Client: The site features an isoleucine on a loop rich in prolines and cysteines, in a TIL domain-containing protein from Ecdysozoa. The binder is an antibody Fv.

The target sequence is: MISTLVSSASHNLCGKNTIASGCGSPCQPTCSSPPGACIAVCVSTCNCKPGYVRHDVTNECILKSQCPK

The starting design is: VH: EVQLVESGGALVQPGRSLRLSCAASGFTVSSSDMHWVRQAPGKGLEWVSGINPDGSIMGYADSVKGRFTISRDNAKNSLYLQVNSLRAEDTALYYCVKQDWEYLDDGDDVEWKYYWGQGTLVTVSS VL: DIVMTQFPLSLPVTPGEPASISCRSSQSLYYYDGYYMLDWYLQKPGQSPQLLIYLASNRTSGVPDRFSGSGSGTDFTLKISRVEAEDVGVYYCMQRNISTTFGQGTRLEIK

In silico complex, binder last:
Amino acid sequence: MISTLVSSASHNLCGKNTIASGCGSPCQPTCSSPPGACIAVCVSTCNCKPGYVRHDVTNECILKSQCPK
Amino acid sequence: EVQLVESGGALVQPGRSLRLSCAASGFTVSSSDMHWVRQAPGKGLEWVSGINPDGSIMGYADSVKGRFTISRDNAKNSLYLQVNSLRAEDTALYYCVKQDWEYLDDGDDVEWKYYWGQGTLVTVSS
Amino acid sequence: DIVMTQFPLSLPVTPGEPASISCRSSQSLYYYDGYYMLDWYLQKPGQSPQLLIYLASNRTSGVPDRFSGSGSGTDFTLKISRVEAEDVGVYYCMQRNISTTFGQGTRLEIK
Repeated sequence: MISTLVSSASHNLCGKNTIASGCGSPCQPTCSSPPGACIAVCVSTCNCKPGYVRHDVTNECILKSQCPK
Repeated sequence: EVQLVESGGALVQPGRSLRLSCAASGFTVSSSDMHWVRQAPGKGLEWVSGINPDGSIMGYADSVKGRFTISRDNAKNSLYLQVNSLRAEDTALYYCVKQDWEYLDDGDDVEWKYYWGQGTLVTVSS
Repeated sequence: DIVMTQFPLSLPVTPGEPASISCRSSQSLYYYDGYYMLDWYLQKPGQSPQLLIYLASNRTSGVPDRFSGSGSGTDFTLKISRVEAEDVGVYYCMQRNISTTFGQGTRLEIK
């Protein structure tokens, strides 16, 4: 029974703390930017899971509390 | 003070093209998302198109995709909308909109601000 | 696209009385990190629209306390606790989640 693992591997090319989306925002929350700062268009992308934002340099999804400052 | 002045609206026949312009003063547009929003006579607001600061991301309403092209010239502090293959349903007052945000004093919250021009009228009639 | 439906479309109000405007979206407006991507605008007669409420519940600077926004998911409400003459105009909800669309507008009038 590896359907969930295979599905995660085949659908989630995005890496740690992400959710693959066929229709997400091209500009996701980052440590330095507010949500919604970007043109609202639907793109196939890797979104950070809830509570996570993109690090401004590494682009990794990290907890908001872990943002540099 | 921020001012946005649209121009280029006209009375034209269906199938023709226009180029709408928006000149900004009192700020630089280079740091802002910019939008076109239209309002048909006696009707509600309709978002038409938007463009991010460096022009790398653009969005269009389904009703105008393939016919309208948004662009910006940050050196001239200006926004443009090329409107091709015009139809009667494109008749509207076209607004230029600047979308901004700034951090509040607590550092975690932001306040969104929108600046609107007065609009330029496009009329498409046989 | 996400369809935004407002009601009522026409709202006559006696000055000093409360008013309530509803906005329903065809899809959830939930955004990552707990935000709902729903703004409220007022277009006063002869003027360009002005932002009242952003991200469902946040008042813009200069907007009186009598205005409040609430809701989640697909159902959102703008309330005016005591309507004043200066509140006359057309109110729009707007979503900016995966696309940008406005509701049809609610015309608020003093009766």

Consultant: That is Ile39, which lies against VH Asp33, VH His35 and VH Ile57. Every structure and outcome here is a computed prediction, not a laboratory measurement. Numbering is sequential along each chain; binder residues carry VH or VL, and the rest are the target's.

Client: The first round puts leucine in place of VL Asn97, which grazes Ala40. Is that favourable for binding?

Consultant: No, it is predicted to be unfavourable. No reliable binding arrangement emerges, so contacts cannot explain why. The starting design stays.

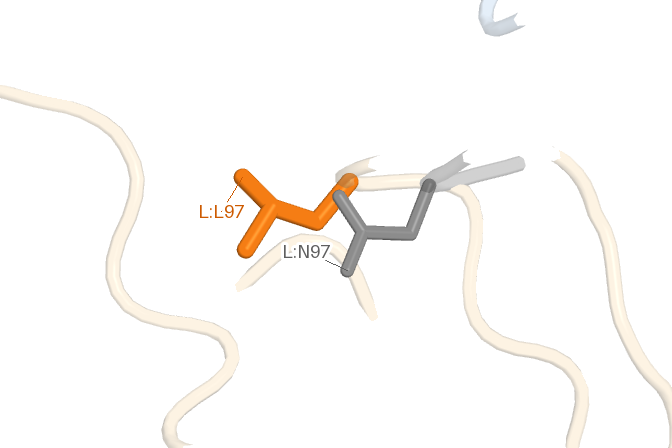
Leucine in place of VL Asn97, old side chain gray and new orange, with no target residue, otherwise blue, near enough to draw. Each close-up shows one of several predicted models, with close polar atoms joined by dashes; only those that persist from model to model count as bonds in the text.

Client: What would you expect from glycine in place of VH Asp33, which touches Ile39, with arginine in place of VL Tyr31, which touches Pro29 and Pro35?

Consultant: Probably weaker binding, with no convincing complex predicted. Both changes remove packing surfaces, so either could be responsible.

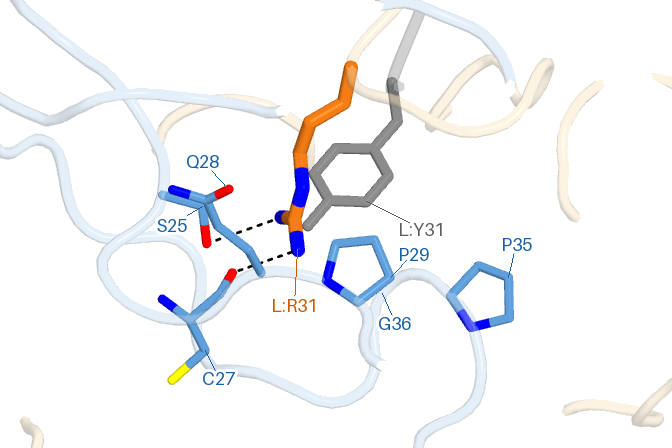
Arginine in place of VL Tyr31, with target residues including Gln28, Pro29 and Pro35.

Client: Next come alanine in place of VH Gly50, tyrosine in place of VH Trp101 and phenylalanine in place of VL Tyr32. The glycine skims Ile39, the tryptophan meets Pro34, and the old tyrosine has no stable partner. Which way does binding move?

Consultant: Upward in the prediction, so this becomes the best design so far. VH Ala50 rests against Ile39, VH Tyr101 covers Pro34 and Ala37, and VL Phe32 reaches Pro29, Gly51, Val53 and Lys64. Elsewhere, VH Asp33 meets Cys38, VH Asn52 meets Ile39, and VH Gln99 hydrogen-bonds to the Gly36 backbone. Broader nonpolar packing probably helps, though no single change can take the credit.

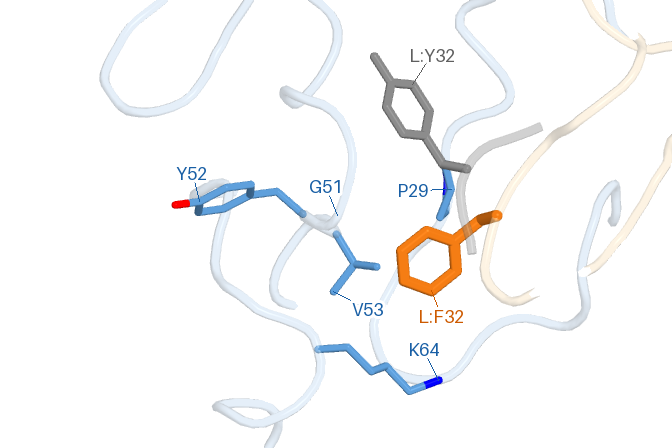
Phenylalanine in place of VL Tyr32 near Pro29, Val53 and Lys64, with the old binder overlaid on the new pose.

Client: Threonine in place of VH Ile51, which brushes Ile39, and isoleucine in place of VH Tyr101, on Pro34 and Ala37: keep or toss?

Consultant: Toss; modelled binding worsens. The threonine remains marginal, while the isoleucine holds Ala37 but loses Pro34. Hydrogen bonds from VH Gln99 and VL Arg96 to the Gly36 backbone also go. A branched side chain may lack the ring's reach, although the two changes are not separated.

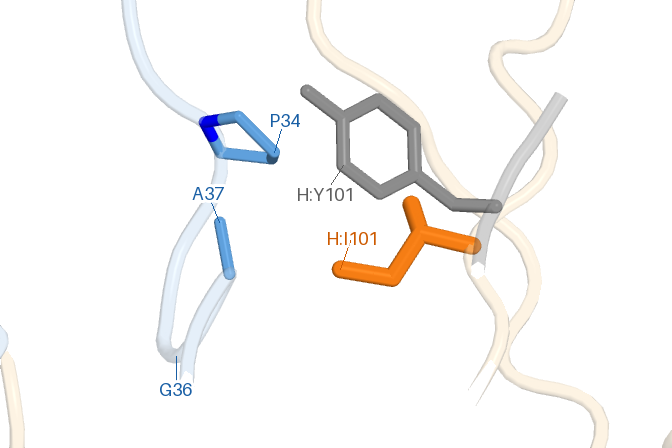
Isoleucine in place of VH Tyr101, with Pro34, Gly36 and Ala37.

Client: Is valine in place of VH His35, which lies against Ile39, likely to gain or lose affinity?

Consultant: It is predicted to lose affinity. Valine makes no lasting target contact, and VH Gln99 loses its hydrogen bonds to the Gly36 and Cys38 backbone. The shorter side chain probably leaves this loop less well supported.

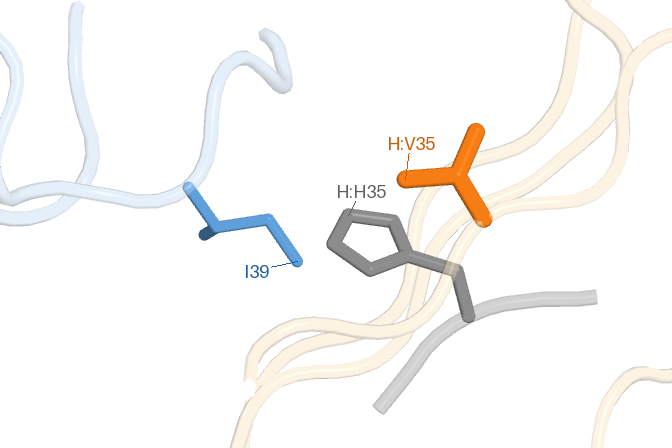
Valine in place of VH His35, with Ile39.

Client: VL Ile98 contacts Cys23, Gly24 and Cys42, and forms a backbone hydrogen bond with Val41. Should proline in its place go into affinity maturation?

Consultant: No; it seems to undermine predicted binding. Proline keeps those contacts and adds a backbone bond with Cys42, but VH Tyr101 loses Pro34, VH Asp33 loses Cys38, and VH Gln99 loses Gly36. Its rigid ring may shift the target, trading local fit for losses along VH.

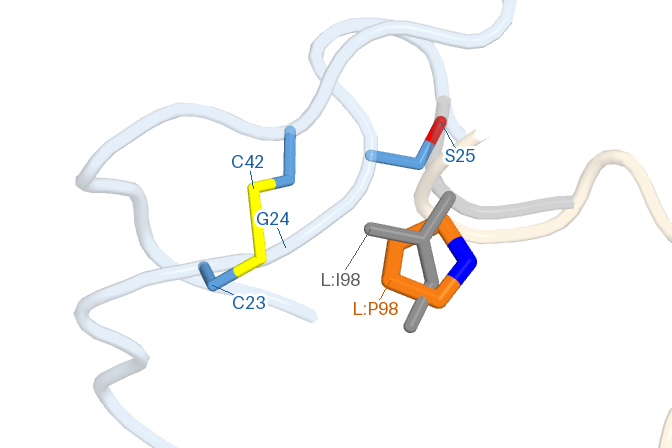
Proline in place of VL Ile98, with Cys23, Gly24, Ser25 and Cys42.

Client: Take serine in place of VL Phe32, which covers the patch around Pro29 and Val53, and isoleucine in place of VL Ser99, which skims Ala40, Val41 and Cys42. Is the pair favourable?

Consultant: No, strongly unfavourable in the prediction, with no dependable complex. Small, polar serine probably cannot cover that patch, and isoleucine might crowd the neighbouring loop.

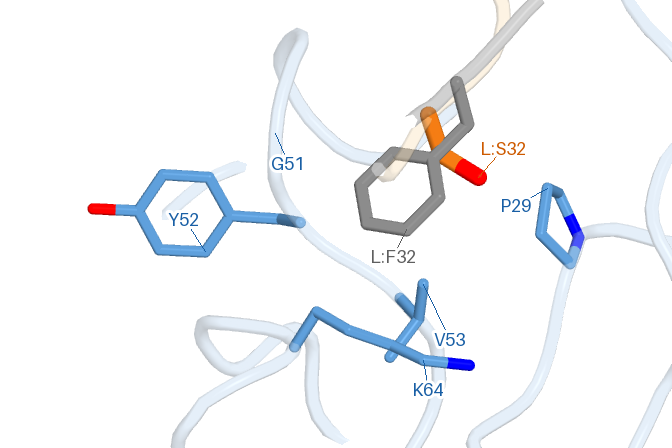
Serine in place of VL Phe32, near Pro29, Val53 and Lys64.

Client: What would you expect from tyrosine in place of VH Ala50, phenylalanine in place of VH Val110 and valine in place of VL Leu55? The old residues respectively touch Ile39, Pro34 and, faintly, Pro35.

Consultant: I would expect much weaker binding. The antibody cannot be placed with confidence. Large rings may overfill spaces that small side chains already fit, but the blame cannot be divided.

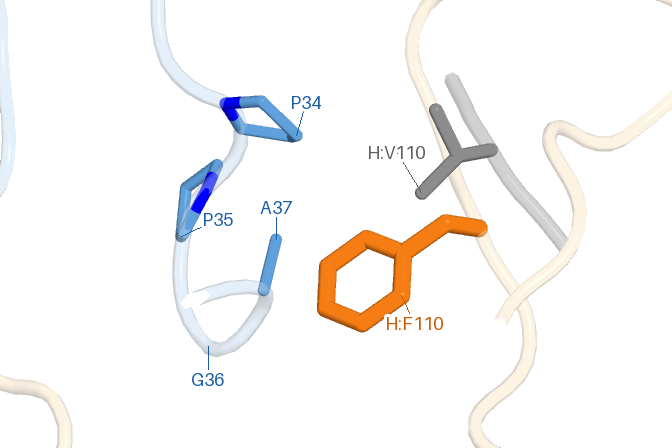
Phenylalanine in place of VH Val110, with Pro34 through Ala37.

Client: This round has threonine in place of VH Tyr101, on Pro34 and Ala37, and phenylalanine in place of VL Tyr35, on Pro35. It also has arginine in place of VL Tyr31, which lies against Gln28, Pro29 and Pro35 and hydrogen-bonds to the Cys27 and Gln28 backbone. Which direction does binding take?

Consultant: Downward, as computed. VL Phe35 retains Pro35, but VH Thr101 only grazes Ala37, and VL Arg31 gives up the tyrosine's bonds and packing for glancing contacts. Losing aromatic faces against the prolines is a plausible cause.

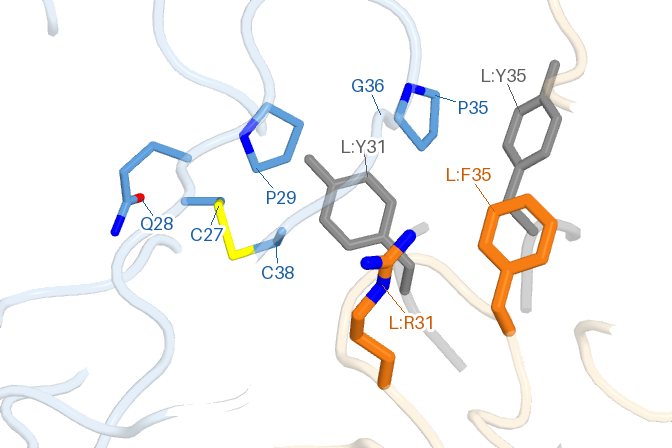
Arginine in place of VL Tyr31 and phenylalanine in place of VL Tyr35, near Gln28, Pro29 and Pro35.

Client: Asparagine alone in place of VH Ala50, against Ile39: keep or toss?

Consultant: Toss; predicted binding worsens sharply, leaving no trustworthy arrangement. Together with the tyrosine variant, this suggests that the space beside Ile39 suits a methyl group but not a larger, more polar one.

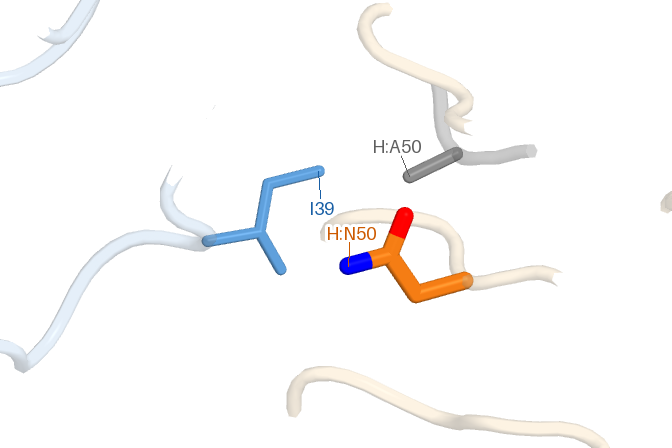
Asparagine in place of VH Ala50, with Ile39.

Client: Does histidine in place of VL Phe32, on Pro29, Gly51, Val53 and Lys64, gain or lose affinity?

Consultant: It is expected to lose affinity. Histidine keeps all but Gly51, while VL Tyr31 stops packing against Gln28. This largely nonpolar patch seems to prefer the larger, more hydrophobic ring.

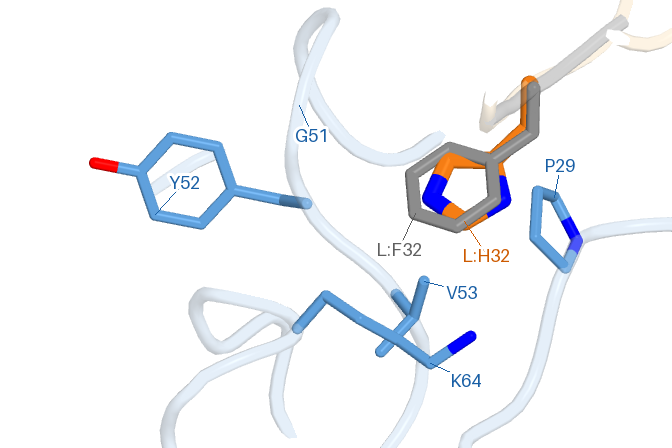
Histidine in place of VL Phe32, near Pro29, Gly51, Val53 and Lys64.

Client: Should phenylalanine in place of VH Trp112, which spans Pro35, Gly36 and Ala37, go forward with alanine in place of VL Thr100, which brushes Ala40?

Consultant: No; the pair seems to undermine modelled binding. Phenylalanine misses Pro35, alanine has no stable contact, and hydrogen bonds to the Cys38 and Gln28 backbone disappear. Either change could have loosened the fit. The third round's design remains the best design so far.

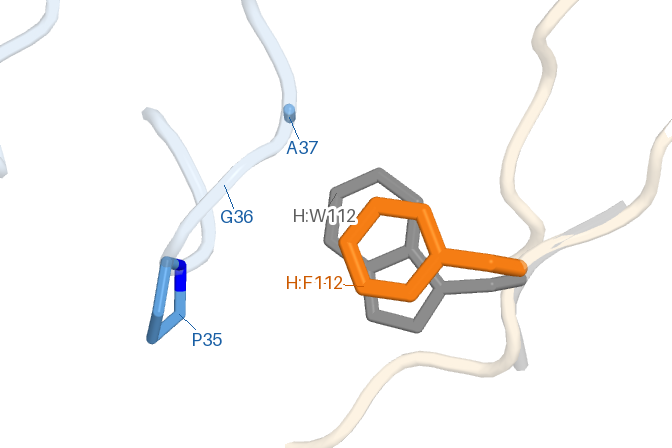
Phenylalanine in place of VH Trp112 near Pro35, Gly36 and Ala37, with the old binder overlaid on the new pose.

Client: Is proline in place of VL Thr100, at that light contact with Ala40, favourable?

Consultant: Yes, it is predicted to be favourable, and it joins the best design so far. Proline still only brushes Ala40; VL Ile98 gains Ser25, and VL Tyr31 loses packing against Gln28. Those contacts explain little, but proline may steady the VL loop that carries it.

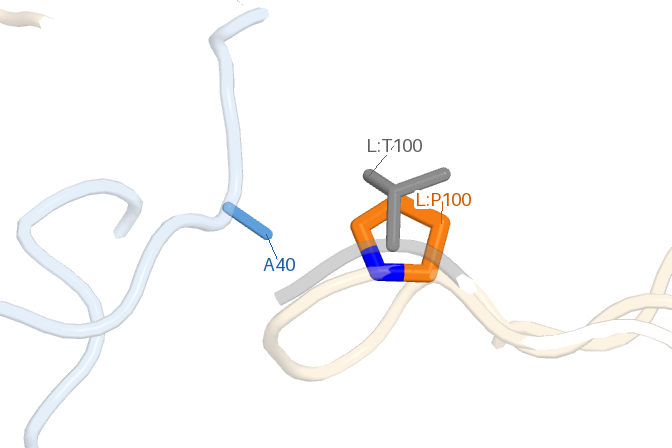
Proline in place of VL Thr100, with Ala40.

Client: What would you expect from arginine in place of VH Tyr101, which covers Pro34 and Ala37?

Consultant: Much weaker predicted binding, so tyrosine stays. Arginine keeps only Ala37, and hydrogen bonds to the Gly36, Cys38 and Gln28 backbone vanish. Like isoleucine and threonine, it misses Pro34, which suggests that this proline needs a flat aromatic partner.

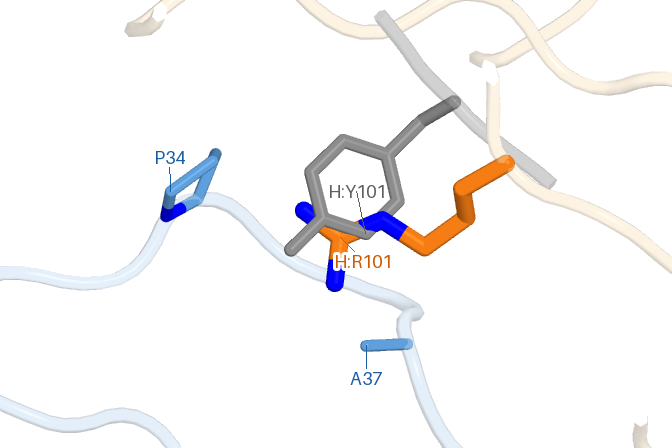
Arginine in place of VH Tyr101, with Pro34 and Ala37.

Client: Now take phenylalanine in place of VH Trp112, on Pro35, Gly36 and Ala37, with leucine in place of VL Asn97, which skims Ser25 and Ala40. Which way does binding go?

Consultant: Upward in the prediction, and both are kept. Phenylalanine touches Gly36 and Ala37, leucine remains peripheral, and VL Tyr31 regains its packing against Gln28. The contacts hardly account for the gain. Each change appeared in an earlier losing variant, so context probably matters, perhaps their pairing or VL Pro100.

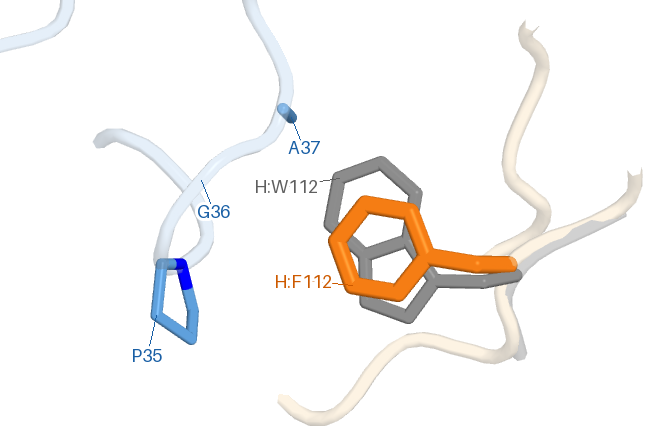
Phenylalanine in place of VH Trp112, with Pro35, Gly36 and Ala37.

Client: Which design is best overall?

Consultant: That one, carrying VH Ala50, VH Tyr101, VH Phe112, VL Phe32, VL Leu97 and VL Pro100. Its predicted binding is far better than the starting design's, with moderate confidence in the interface.

Its sequence is: VH: EVQLVESGGALVQPGRSLRLSCAASGFTVSSSDMHWVRQAPGKGLEWVSAINPDGSIMGYADSVKGRFTISRDNAKNSLYLQVNSLRAEDTALYYCVKQDYEYLDDGDDVEFKYYWGQGTLVTVSS VL: DIVMTQFPLSLPVTPGEPASISCRSSQSLYYFDGYYMLDWYLQKPGQSPQLLIYLASNRTSGVPDRFSGSGSGTDFTLKISRVEAEDVGVYYCMQRLISPTFGQGTRLEIK

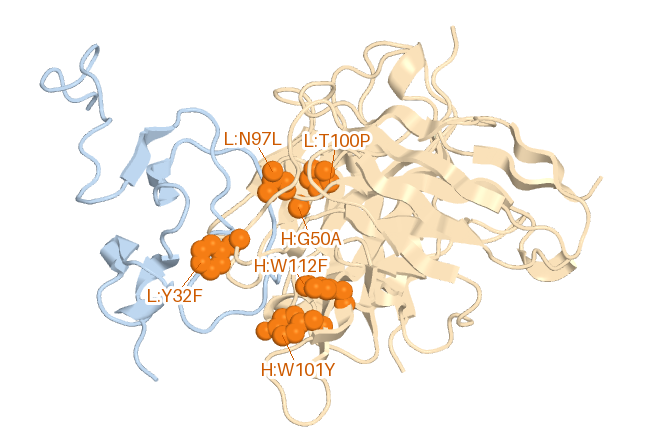
The whole final complex, target pale blue and binder pale orange, with side chains that differ from the start as orange spheres.

Client: So what does this target want from a binder?

Consultant: The predictions favour aromatic rings against its prolines: VH Tyr101 on Pro34, VL Tyr31 on Pro29 and Pro35, and hydrophobic VL Phe32 on Pro29 and Val53, beside a salt bridge from VL Asp33 to Lys64. They favour a snug space for Ile39, with small VH Ala50 and with VH His35 retained. VL Ile98 covers Cys23 and Cys42, while VH Gln99, VL Arg96 and VL Ser99 hydrogen-bond to the target's backbone. Proline suits VL position 100 but not VL position 98.

They disfavour larger or polar residues at VH position 50, nonaromatic ones at VH position 101, and polar ones at VL position 32. Changes that cost hydrogen bonds to the Gly36 and Cys38 backbone also tend to fare worse.